How does a binder hold on to exposed β-strands where greasy side chains lie right beside charged ones? That was the problem posed by this site on the penicillinase repressor from Bacillota, and the binder was a nanobody.

The target sequence: MKKYEVTNKELDVLKILWESQKSLTAKDIHTINPDLVLSTIQISLKKLIKKKLIEVKDIVYSGTVLTRSYVPLVSEEAFVIDQYAGLNISVLLSEFLGNSSSEKMSEELEELEEILRQKKRDLQ

The starting nanobody: QLQLVESGGGLVQAGGSLRLSCTASGSADLMGWFRQGPGKEREFVAVIDWSSGRTYYVDSVKGRFTISRDNAKNTLYLQMNSLKSEDTAVYYCAAKSAGGNRRLYWGKGTRVTVSS

Structure prediction before any mutation:
């Protein structure tokens, strides 16, 4: 059973927020994806706040308007894991490692080894 | 047609305190304070989200100013402590009305002068 349930429009908004390095206003989201109508963005943001998937980060004064800016509360990775509760992590990692370039793979492998080393220490 | 009436401005010595008030004629979504110093553009100071009570401040006043509200009186407050000469300005109450209005409503302002 999924912990996080969102509509397609809400997910479109979430994806924009996850890709951003900073908090975004509804107008920022519309600028990034003009196919999302501003009223739909506003409704989606309200629903995502109620579901505790995002929060208001700041109130921004821009010229003559005060508006809210938003950040995600749940990472994209946590959301994806929730949507696919039956994933086999060993198979997923094998597919990832088999498809990566050798240069990028070397960096990822070193990071993964350090993560695993740290986790093994934590279990002791 | 949201009307805003400020009060509480005055002359105070540096390091002193003042409390500003603003009473609104109707329901607000966001209410806050802006200020305009001599020869400067109007700048944001602080805002409160009326429904949640969450507060937001410009960095230069964090730790010195506290915005608050009294829902029963439909009144916004700004407690200003540790005042500095650079806080000298006309302080304006501003509000975005409930119901999706895109514009800000403004009070007439109240003058704060911080002397050294």
């Amino acid at each position: 059973m999924k912990k996080y349930e969102v509509t397609n429009k809400e997910l479109d908004v979430l994806k924009i927020l996850w890709e951003s390095q900073k908090s975004l206003t509804a107008k920022d989201i519309h600028t990034i994806n003009p196919d999302l109508v501003l009223s739909t963005i506003q409704i989606s943001l309200k629903k995502l706040i109620k579901k505790k998937l995002i929060e208001v980060k700041d109130i921004v004064y821009s010229g003559t308007v005060l508006t809210r800016s938003y950040v995600p509360l749940v990472s994209e990775e946590a959301f994806v894991i929730d949507q696919y509760a039956g994933l086999n992590i060993s198979v997923l990692l094998s597919e990832f490692l088999g498809n990566s370039s050798s240069e990028k793979m070397s960096e990822e492998l070193e990071e993964l080894e350090e993560i695993l080393r740290q986790k093994k220490r934590d279990l002791q | 047609q949201l009307q805003l009436v400020e009060s509480g401005g005055g002359l105070v010595q540096a390091g002193g305190s003042l409390r500003l008030s603003c009473t609104a004629s109707g329901s607000a979504d966001l209410m806050g304070w802006f200020r305009q110093g001599p020869g400067k553009e109007r700048e944001f100071v602080a805002v409160i989200d009326w429904s949640s009570g969450r507060t937001y401040y410009v960095d230069s006043v964090k730790g010195r100013f506290t915005i608050s509200r009294d829902n029963a009186k439909n009144t916004l407050y700004l407690q200003m402590n540790s005042l500095k000469s650079e806080d000298t300005a006309v302080y304006y109450c501003a509000a975005k009305s409930a119901g999706g209005n895109r514009r800000l409503y403004w009070g007439k302002g109240t003058r704060v002068t911080v002397s050294s």

Every structure and every effect on binding was computed, and none was measured. Residues are numbered sequentially along each chain, with no antibody scheme, and all mutations were in the binder.

The first candidate had tyrosine in place of Leu30, Arg102 and Leu104. Leu30 had rested against the target's Ile59, Leu66 and Arg68, Leu104 against its Tyr61 and Leu66, and Arg102 had grazed its Val65. The modelled interface deteriorated, and no reliable pose emerged. Perhaps the rings were too bulky, though no single mutation could be blamed.

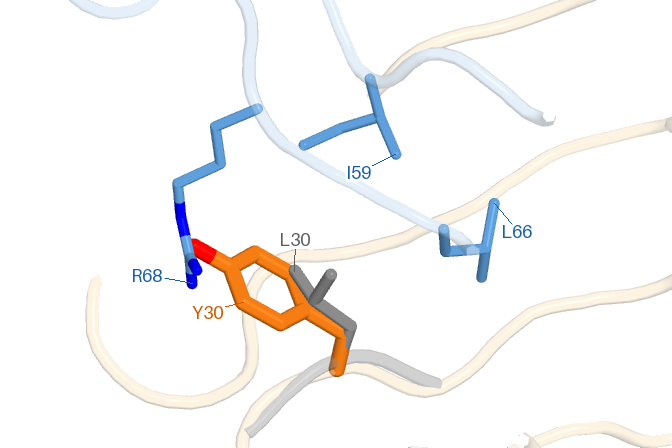
Tyrosine (orange) in place of Leu30 (gray), overlaid on the earlier pose, with target Ile59, Leu66 and Arg68 (blue). Each close-up shows one of several predicted models, with close polar atoms joined by dashes; the text goes by what most predictions agree on, which may be fewer bonds.

Next came phenylalanine in place of Asp49, which had formed a salt bridge with the target's Arg68. The modelled interface deteriorated. The binder could not be placed with confidence, plausibly because a hydrocarbon ring cannot replace a charge partner.

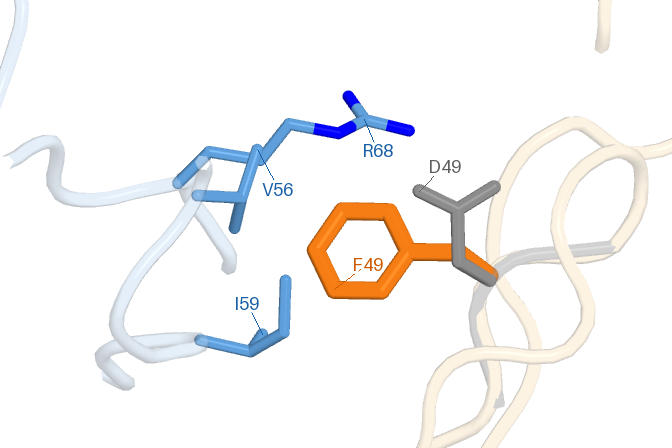
Phenylalanine in place of Asp49, overlaid on the earlier pose, with target Val56, Ile59 and Arg68.

The third candidate put glycine in place of Arg54, phenylalanine in place of Tyr56 and isoleucine in place of Leu104. Arg54 had paired with the target's Glu55 and bonded to its Val56 backbone, Tyr56 had covered its Val56, Asp58 and Ile59, and Leu104 its Tyr61 and Leu66. The modelled interface deteriorated, leaving the pose uncertain. Losing the arginine's polar contacts may have contributed.

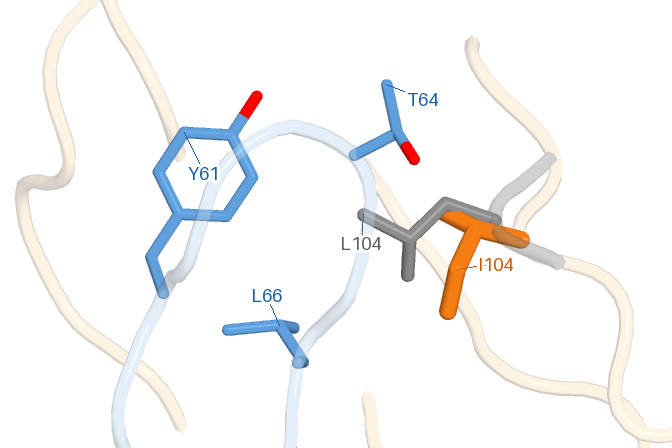
Isoleucine in place of Leu104, overlaid on the earlier pose, with target Tyr61, Thr64 and Leu66.

Then came isoleucine in place of both Val47 and Arg102, with alanine in place of Tyr56. Val47 and Tyr56 had shared the target's Ile59, while Arg102 brushed its Val65. Here the modelled interface deteriorated too. There was no dependable pose, possibly because alanine left the strand uncovered.

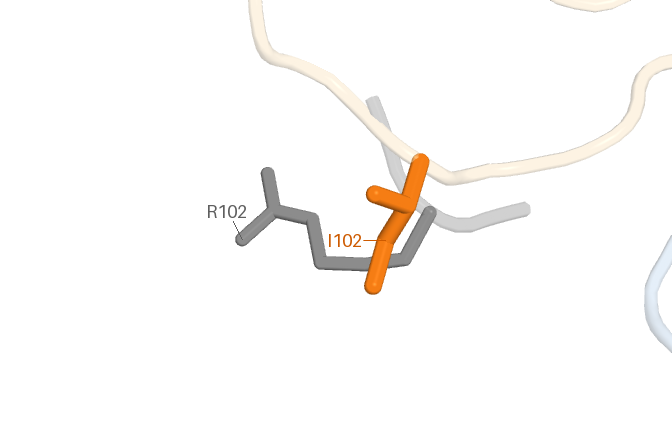
Isoleucine in place of Arg102, overlaid on the earlier pose, with no target residue close enough to draw.

Glutamate in place of Asp49 and alanine in place of Arg54 altered the salt-bridge partners of the target's Arg68 and Glu55. The modelled interface deteriorated, with no trustworthy pose. Keeping the negative charge was not enough in this combination.

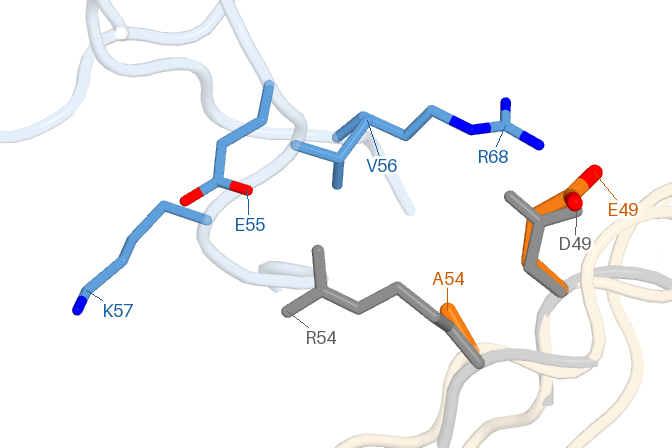
Glutamate and alanine in place of Asp49 and Arg54, overlaid on the earlier pose, with target Glu55 and Arg68.

Another candidate had threonine in place of Val47, phenylalanine in place of Tyr56 and asparagine in place of Leu104. Between them, the originals had covered the target's Ile59, Tyr61 and Leu66. The modelled interface deteriorated and the pose was unresolved, perhaps because polar side chains suited this greasy patch poorly.

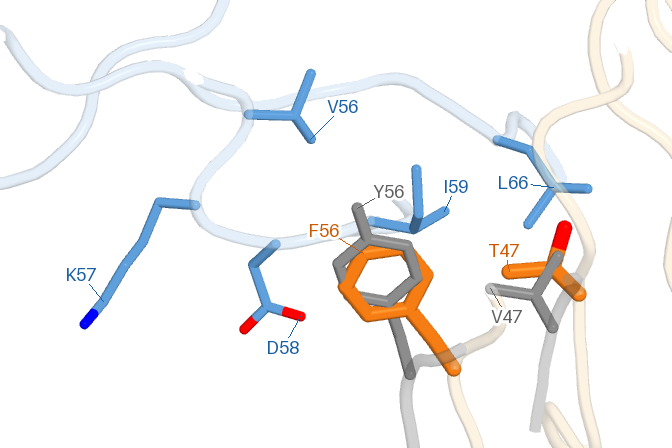
Threonine and phenylalanine in place of Val47 and Tyr56, with target Asp58, Ile59 and Leu66.

The seventh candidate carried serine in place of Lys96, which had sat near the target's like-charged Arg68, and glycine in place of Arg102, which had skimmed its Val65. The modelled interface improved, and this became the working design. Ser96 made no steady contact, but Gly102 and Leu104 formed backbone-to-backbone hydrogen bonds with the target's Leu66 and Thr64, respectively. Arg54 lost its bridge to target Glu55, and Tyr56 its contact with target Val56. Less repulsion and a more flexible loop probably let the backbones meet.

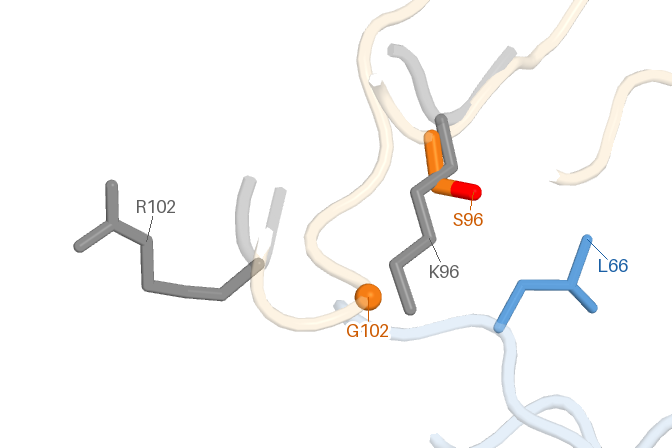
Serine and glycine in place of Lys96 and Arg102, with target Leu66.

Onto that went arginine in place of Ser97, glutamate in place of Ala98 and glycine in place of Asn101. The first two had lacked steady contacts, and Asn101 had only brushed the target's Val65. The modelled interface improved, so all three were kept. Glu98 formed a salt bridge with the target's Lys46, a plausible contributor, while Arg97 and Gly101 hardly engaged. Elsewhere, Val47, Arg54 and Leu104 gained contacts with target Leu66, Lys57 and Thr64, respectively.

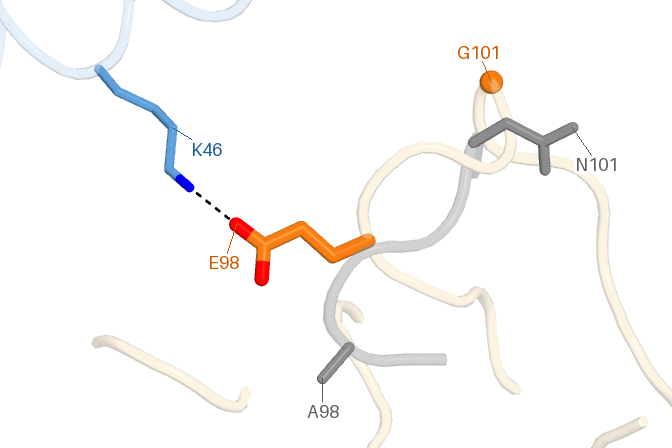
Glutamate and glycine in place of Ala98 and Asn101, with target Lys46.

Serine in place of Asp49 then changed a salt-bridge partner of the target's Arg68. With this one mutation, the modelled interface deteriorated. Serine still hydrogen-bonded to the arginine, suggesting that a neutral bond was a poor substitute for a charge pair.

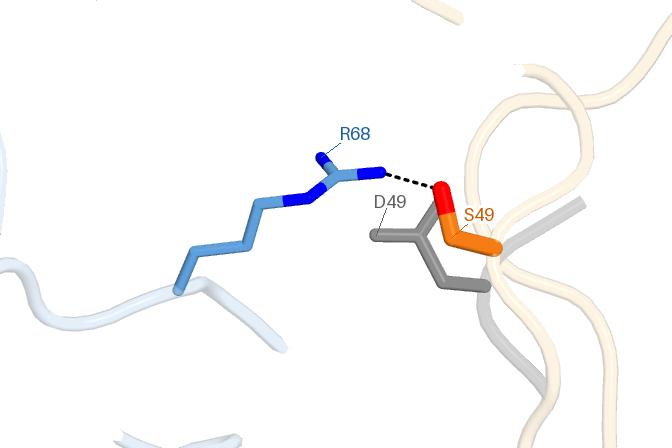
Serine in place of Asp49, with target Arg68.

The tenth candidate combined glutamate in place of that same Asp49 with tyrosine in place of Arg54, which had bonded to the target's backbone at Val56 and Lys57. The modelled interface deteriorated sharply. Glutamate kept the bridge to target Arg68, whereas tyrosine found no steady partner. The lost backbone bonds were a likely cost, although the longer acid may also have disturbed the fit.

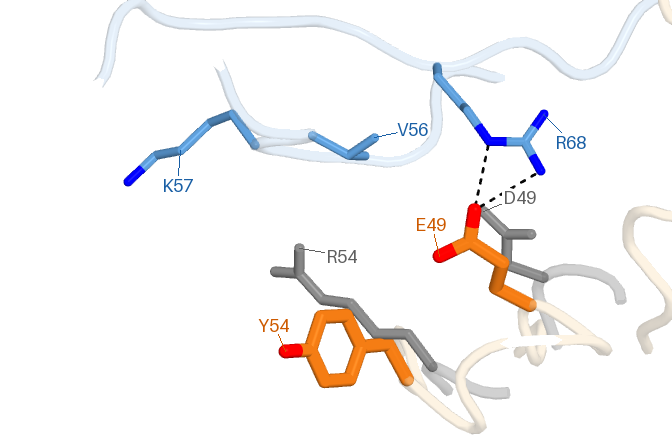
Glutamate and tyrosine in place of Asp49 and Arg54, with target Val56, Lys57 and Arg68.

Next were leucine in place of Ser96, which lightly touched the target's Leu66, and tyrosine in place of Glu98, the partner of its Lys46. The modelled interface deteriorated badly, and no credible pose remained. Crowding, the lost charge, or both could have been responsible.

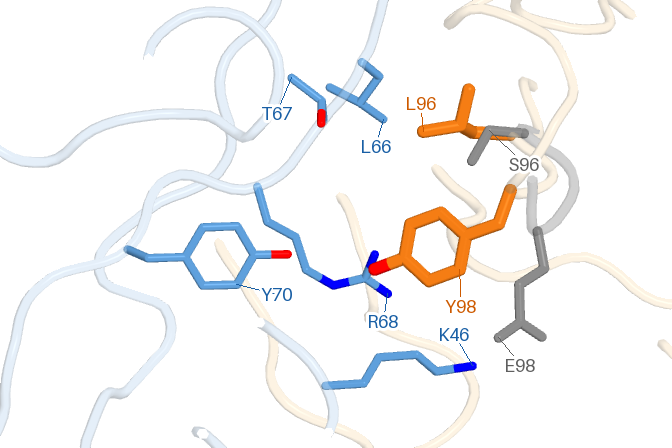
Leucine and tyrosine in place of Ser96 and Glu98, overlaid on the earlier pose, with target Lys46 and Leu66.

Aspartate in place of Ser51 changed a residue that had only just reached the target's Arg68. The modelled interface improved, and the mutation joined the working design. Asp51 formed a salt bridge with that arginine, alongside the binder's Asp29 and Asp49, and Glu98 gained a hydrogen bond to target Gln42. Arginine's broad charged group can engage several partners, which probably explained the benefit of another acid.

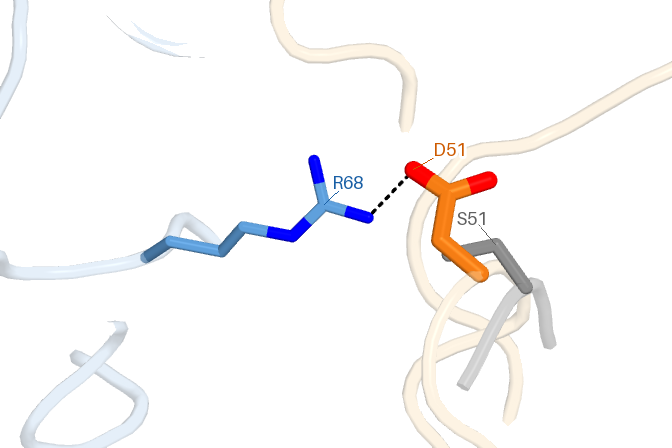
Aspartate in place of Ser51, with target Arg68.

Then came serine in place of Gly99, which had grazed the target's Gln42, and alanine in place of Leu104, which had lain against its Tyr61, Thr64, Val65 and Leu66. The modelled interface was essentially unchanged, and the working design stayed as it was. Ser99 had no steady contact, and Ala104 lost the packing but kept the backbone bond to target Thr64. The leucine side chain therefore seemed less important than its contacts implied.

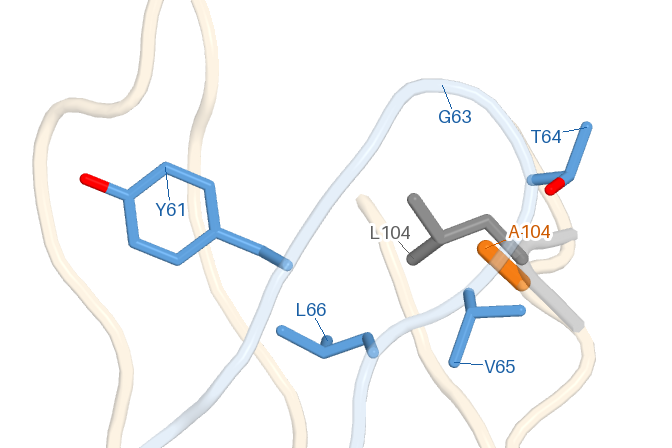
Alanine in place of Leu104, with target Tyr61, Thr64, Val65 and Leu66.

The following candidate had serine in place of Asp29, a charge partner of the target's Arg68, and arginine in place of Tyr56, which had covered its Asp58 and Ile59. The modelled interface deteriorated steeply. Ser29 kept only the backbone hydrogen bond, and Glu98 lost bonds to target Gln42 and Thr67. Arg56 gained a salt bridge with target Asp58, but that apparently could not repay the lost charge pair and aromatic packing.

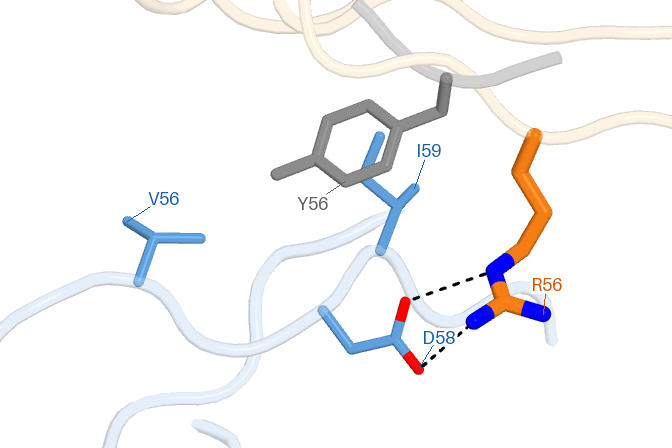
Arginine in place of Tyr56, with target Val56, Asp58 and Ile59.

Tryptophan in place of Ser96 changed a residue that by now nestled against the target's Leu66 and bonded to its backbone. A large deterioration of the modelled interface followed. The hydrogen bond survived, but the binder shifted, taking Leu30 off target Leu66 and Arg68, and Phe34 off target Tyr61, while new contacts formed elsewhere. The indole was probably too big for the space.

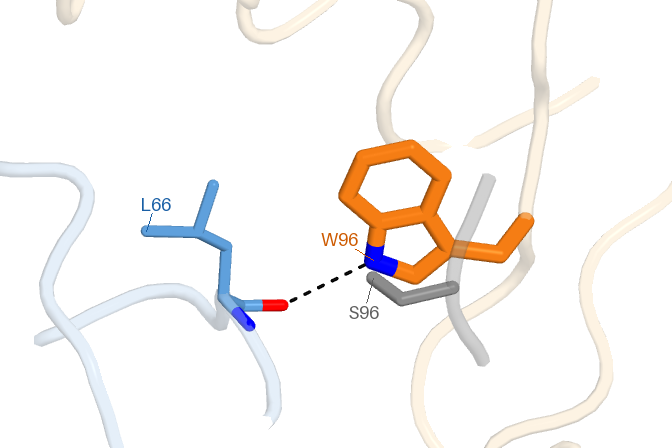
Tryptophan in place of Ser96, with target Leu66.

Glutamine in place of Asp49 came with asparagine in place of Glu98. Asp49 had bridged to the target's Arg68, and Glu98 had hydrogen-bonded to its Gln42, Thr67 and Arg68 backbone. The modelled interface deteriorated severely, with no reliable pose. Neutral amides of different reach presumably could not sustain that network.

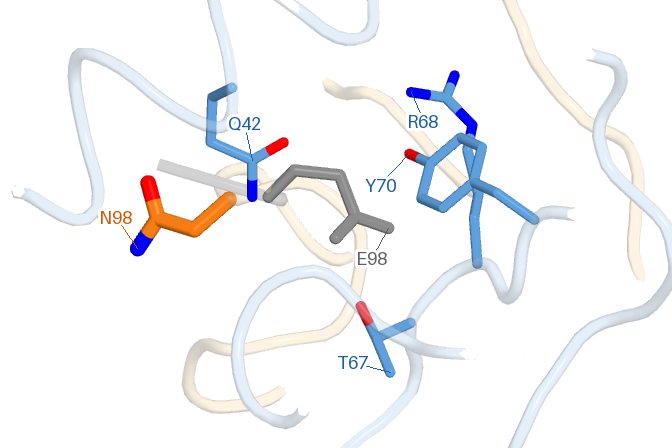
Asparagine in place of Glu98, overlaid on the earlier pose, with target Gln42, Thr67 and Arg68.

Another candidate put threonine in place of Glu98, valine in place of Gly101 and serine in place of Arg103. Glu98 had held that same network, while the others skimmed the target's Val65 and Thr64. The modelled interface deteriorated greatly, and the pose was uncertain. Threonine may have been too short, or valine may have restricted the loop.

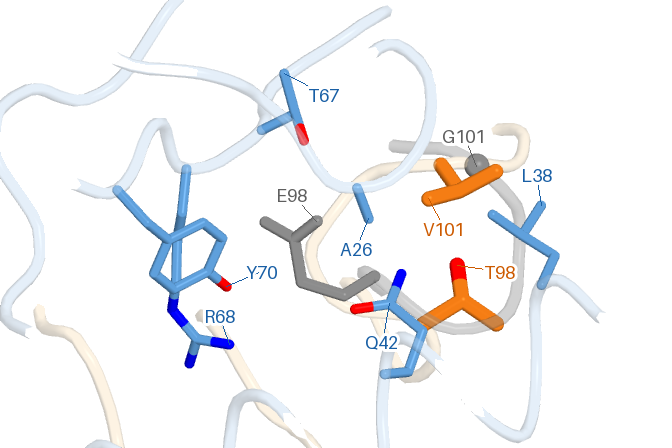
Threonine and valine in place of Glu98 and Gly101, with target Gln42, Thr67 and Arg68.

Then came glutamine in place of Arg54, tyrosine in place of Glu98 and valine in place of Leu104. The originals had bonded to the target around Lys57, Gln42 and Thor64, respectively. The modelled interface deteriorated markedly. In a shifted pose, Gln54 had no steady partner, Tyr98 merely leaned on target Gln42, and both Val104 and Gly102 lacked the earlier backbone bonds. This widespread loss of hydrogen bonding likely outweighed the contacts gained.

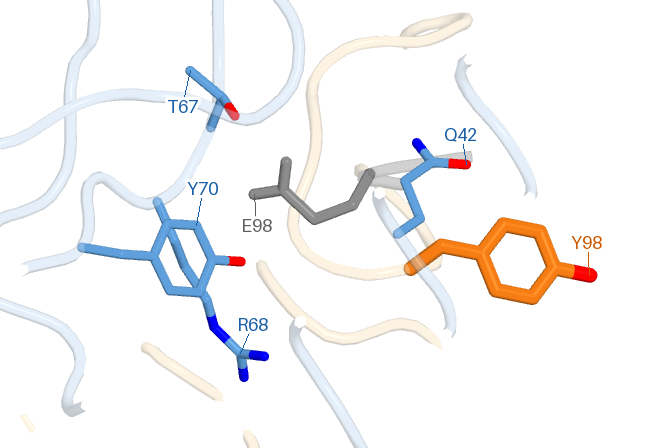
Tyrosine in place of Glu98, with target Gln42, Thr67, Arg68 and Tyr70.

Tyrosine in place of Asp29 was paired with glutamate in place of Leu104. Asp29 had bridged to the target's Arg68, and Leu104 had covered the patch around its Tyr61 and Leu66. The modelled interface deteriorated heavily, leaving no dependable pose. Removing a salt bridge and putting a charge beside hydrophobic residues could each have been costly.

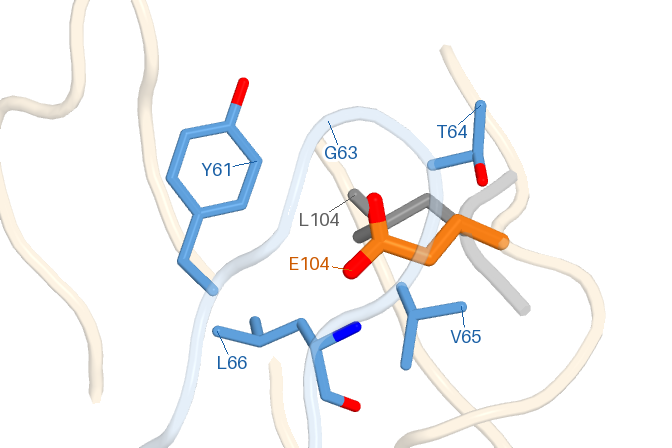
Glutamate in place of Leu104, overlaid on the earlier pose, with target Tyr61, Thr64 and Leu66.

The best design overall was the twelfth candidate, carrying Asp51, Ser96, Arg97, Glu98, Gly101 and Gly102. Its interface was confidently modelled and greatly improved over the start.

Its sequence: QLQLVESGGGLVQAGGSLRLSCTASGSADLMGWFRQGPGKEREFVAVIDWDSGRTYYVDSVKGRFTISRDNAKNTLYLQMNSLKSEDTAVYYCAASREGGGGRLYWGKGTRVTVSS

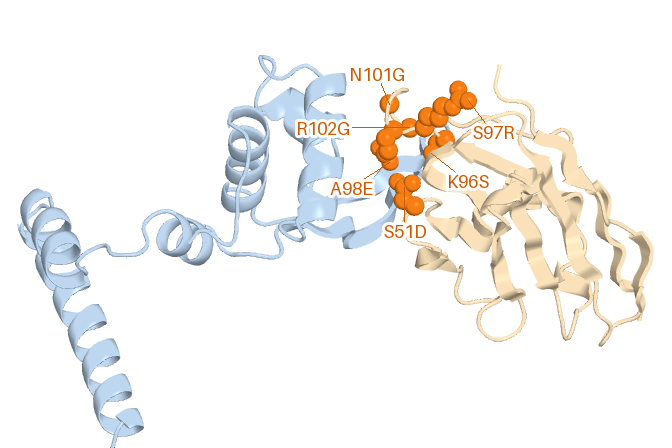
The final complex, with the target pale blue, the binder pale orange and side chains that differ from the start as orange spheres.

So what did this target want? The predictions favored short acids at binder positions 29, 49 and 51 around the target's Arg68, with single mutations supporting the last two. They favored hydrophobic cover for its Ile59, Tyr61 and Leu66, supplied by the binder's Leu30, Phe34, Phe44, Val47 and Tyr56. They also favored hydrogen bonds from the long side chains of Arg54 and Glu98 and from the backbone at 102 and 104, although that evidence came from combined mutations. Position 96 did best with a small, neutral serine, and position 104 appeared to tolerate alanine. The things to avoid were bulk at 96, probably positive charge beside the target's arginine, and any trade of its acidic partners for neutral side chains.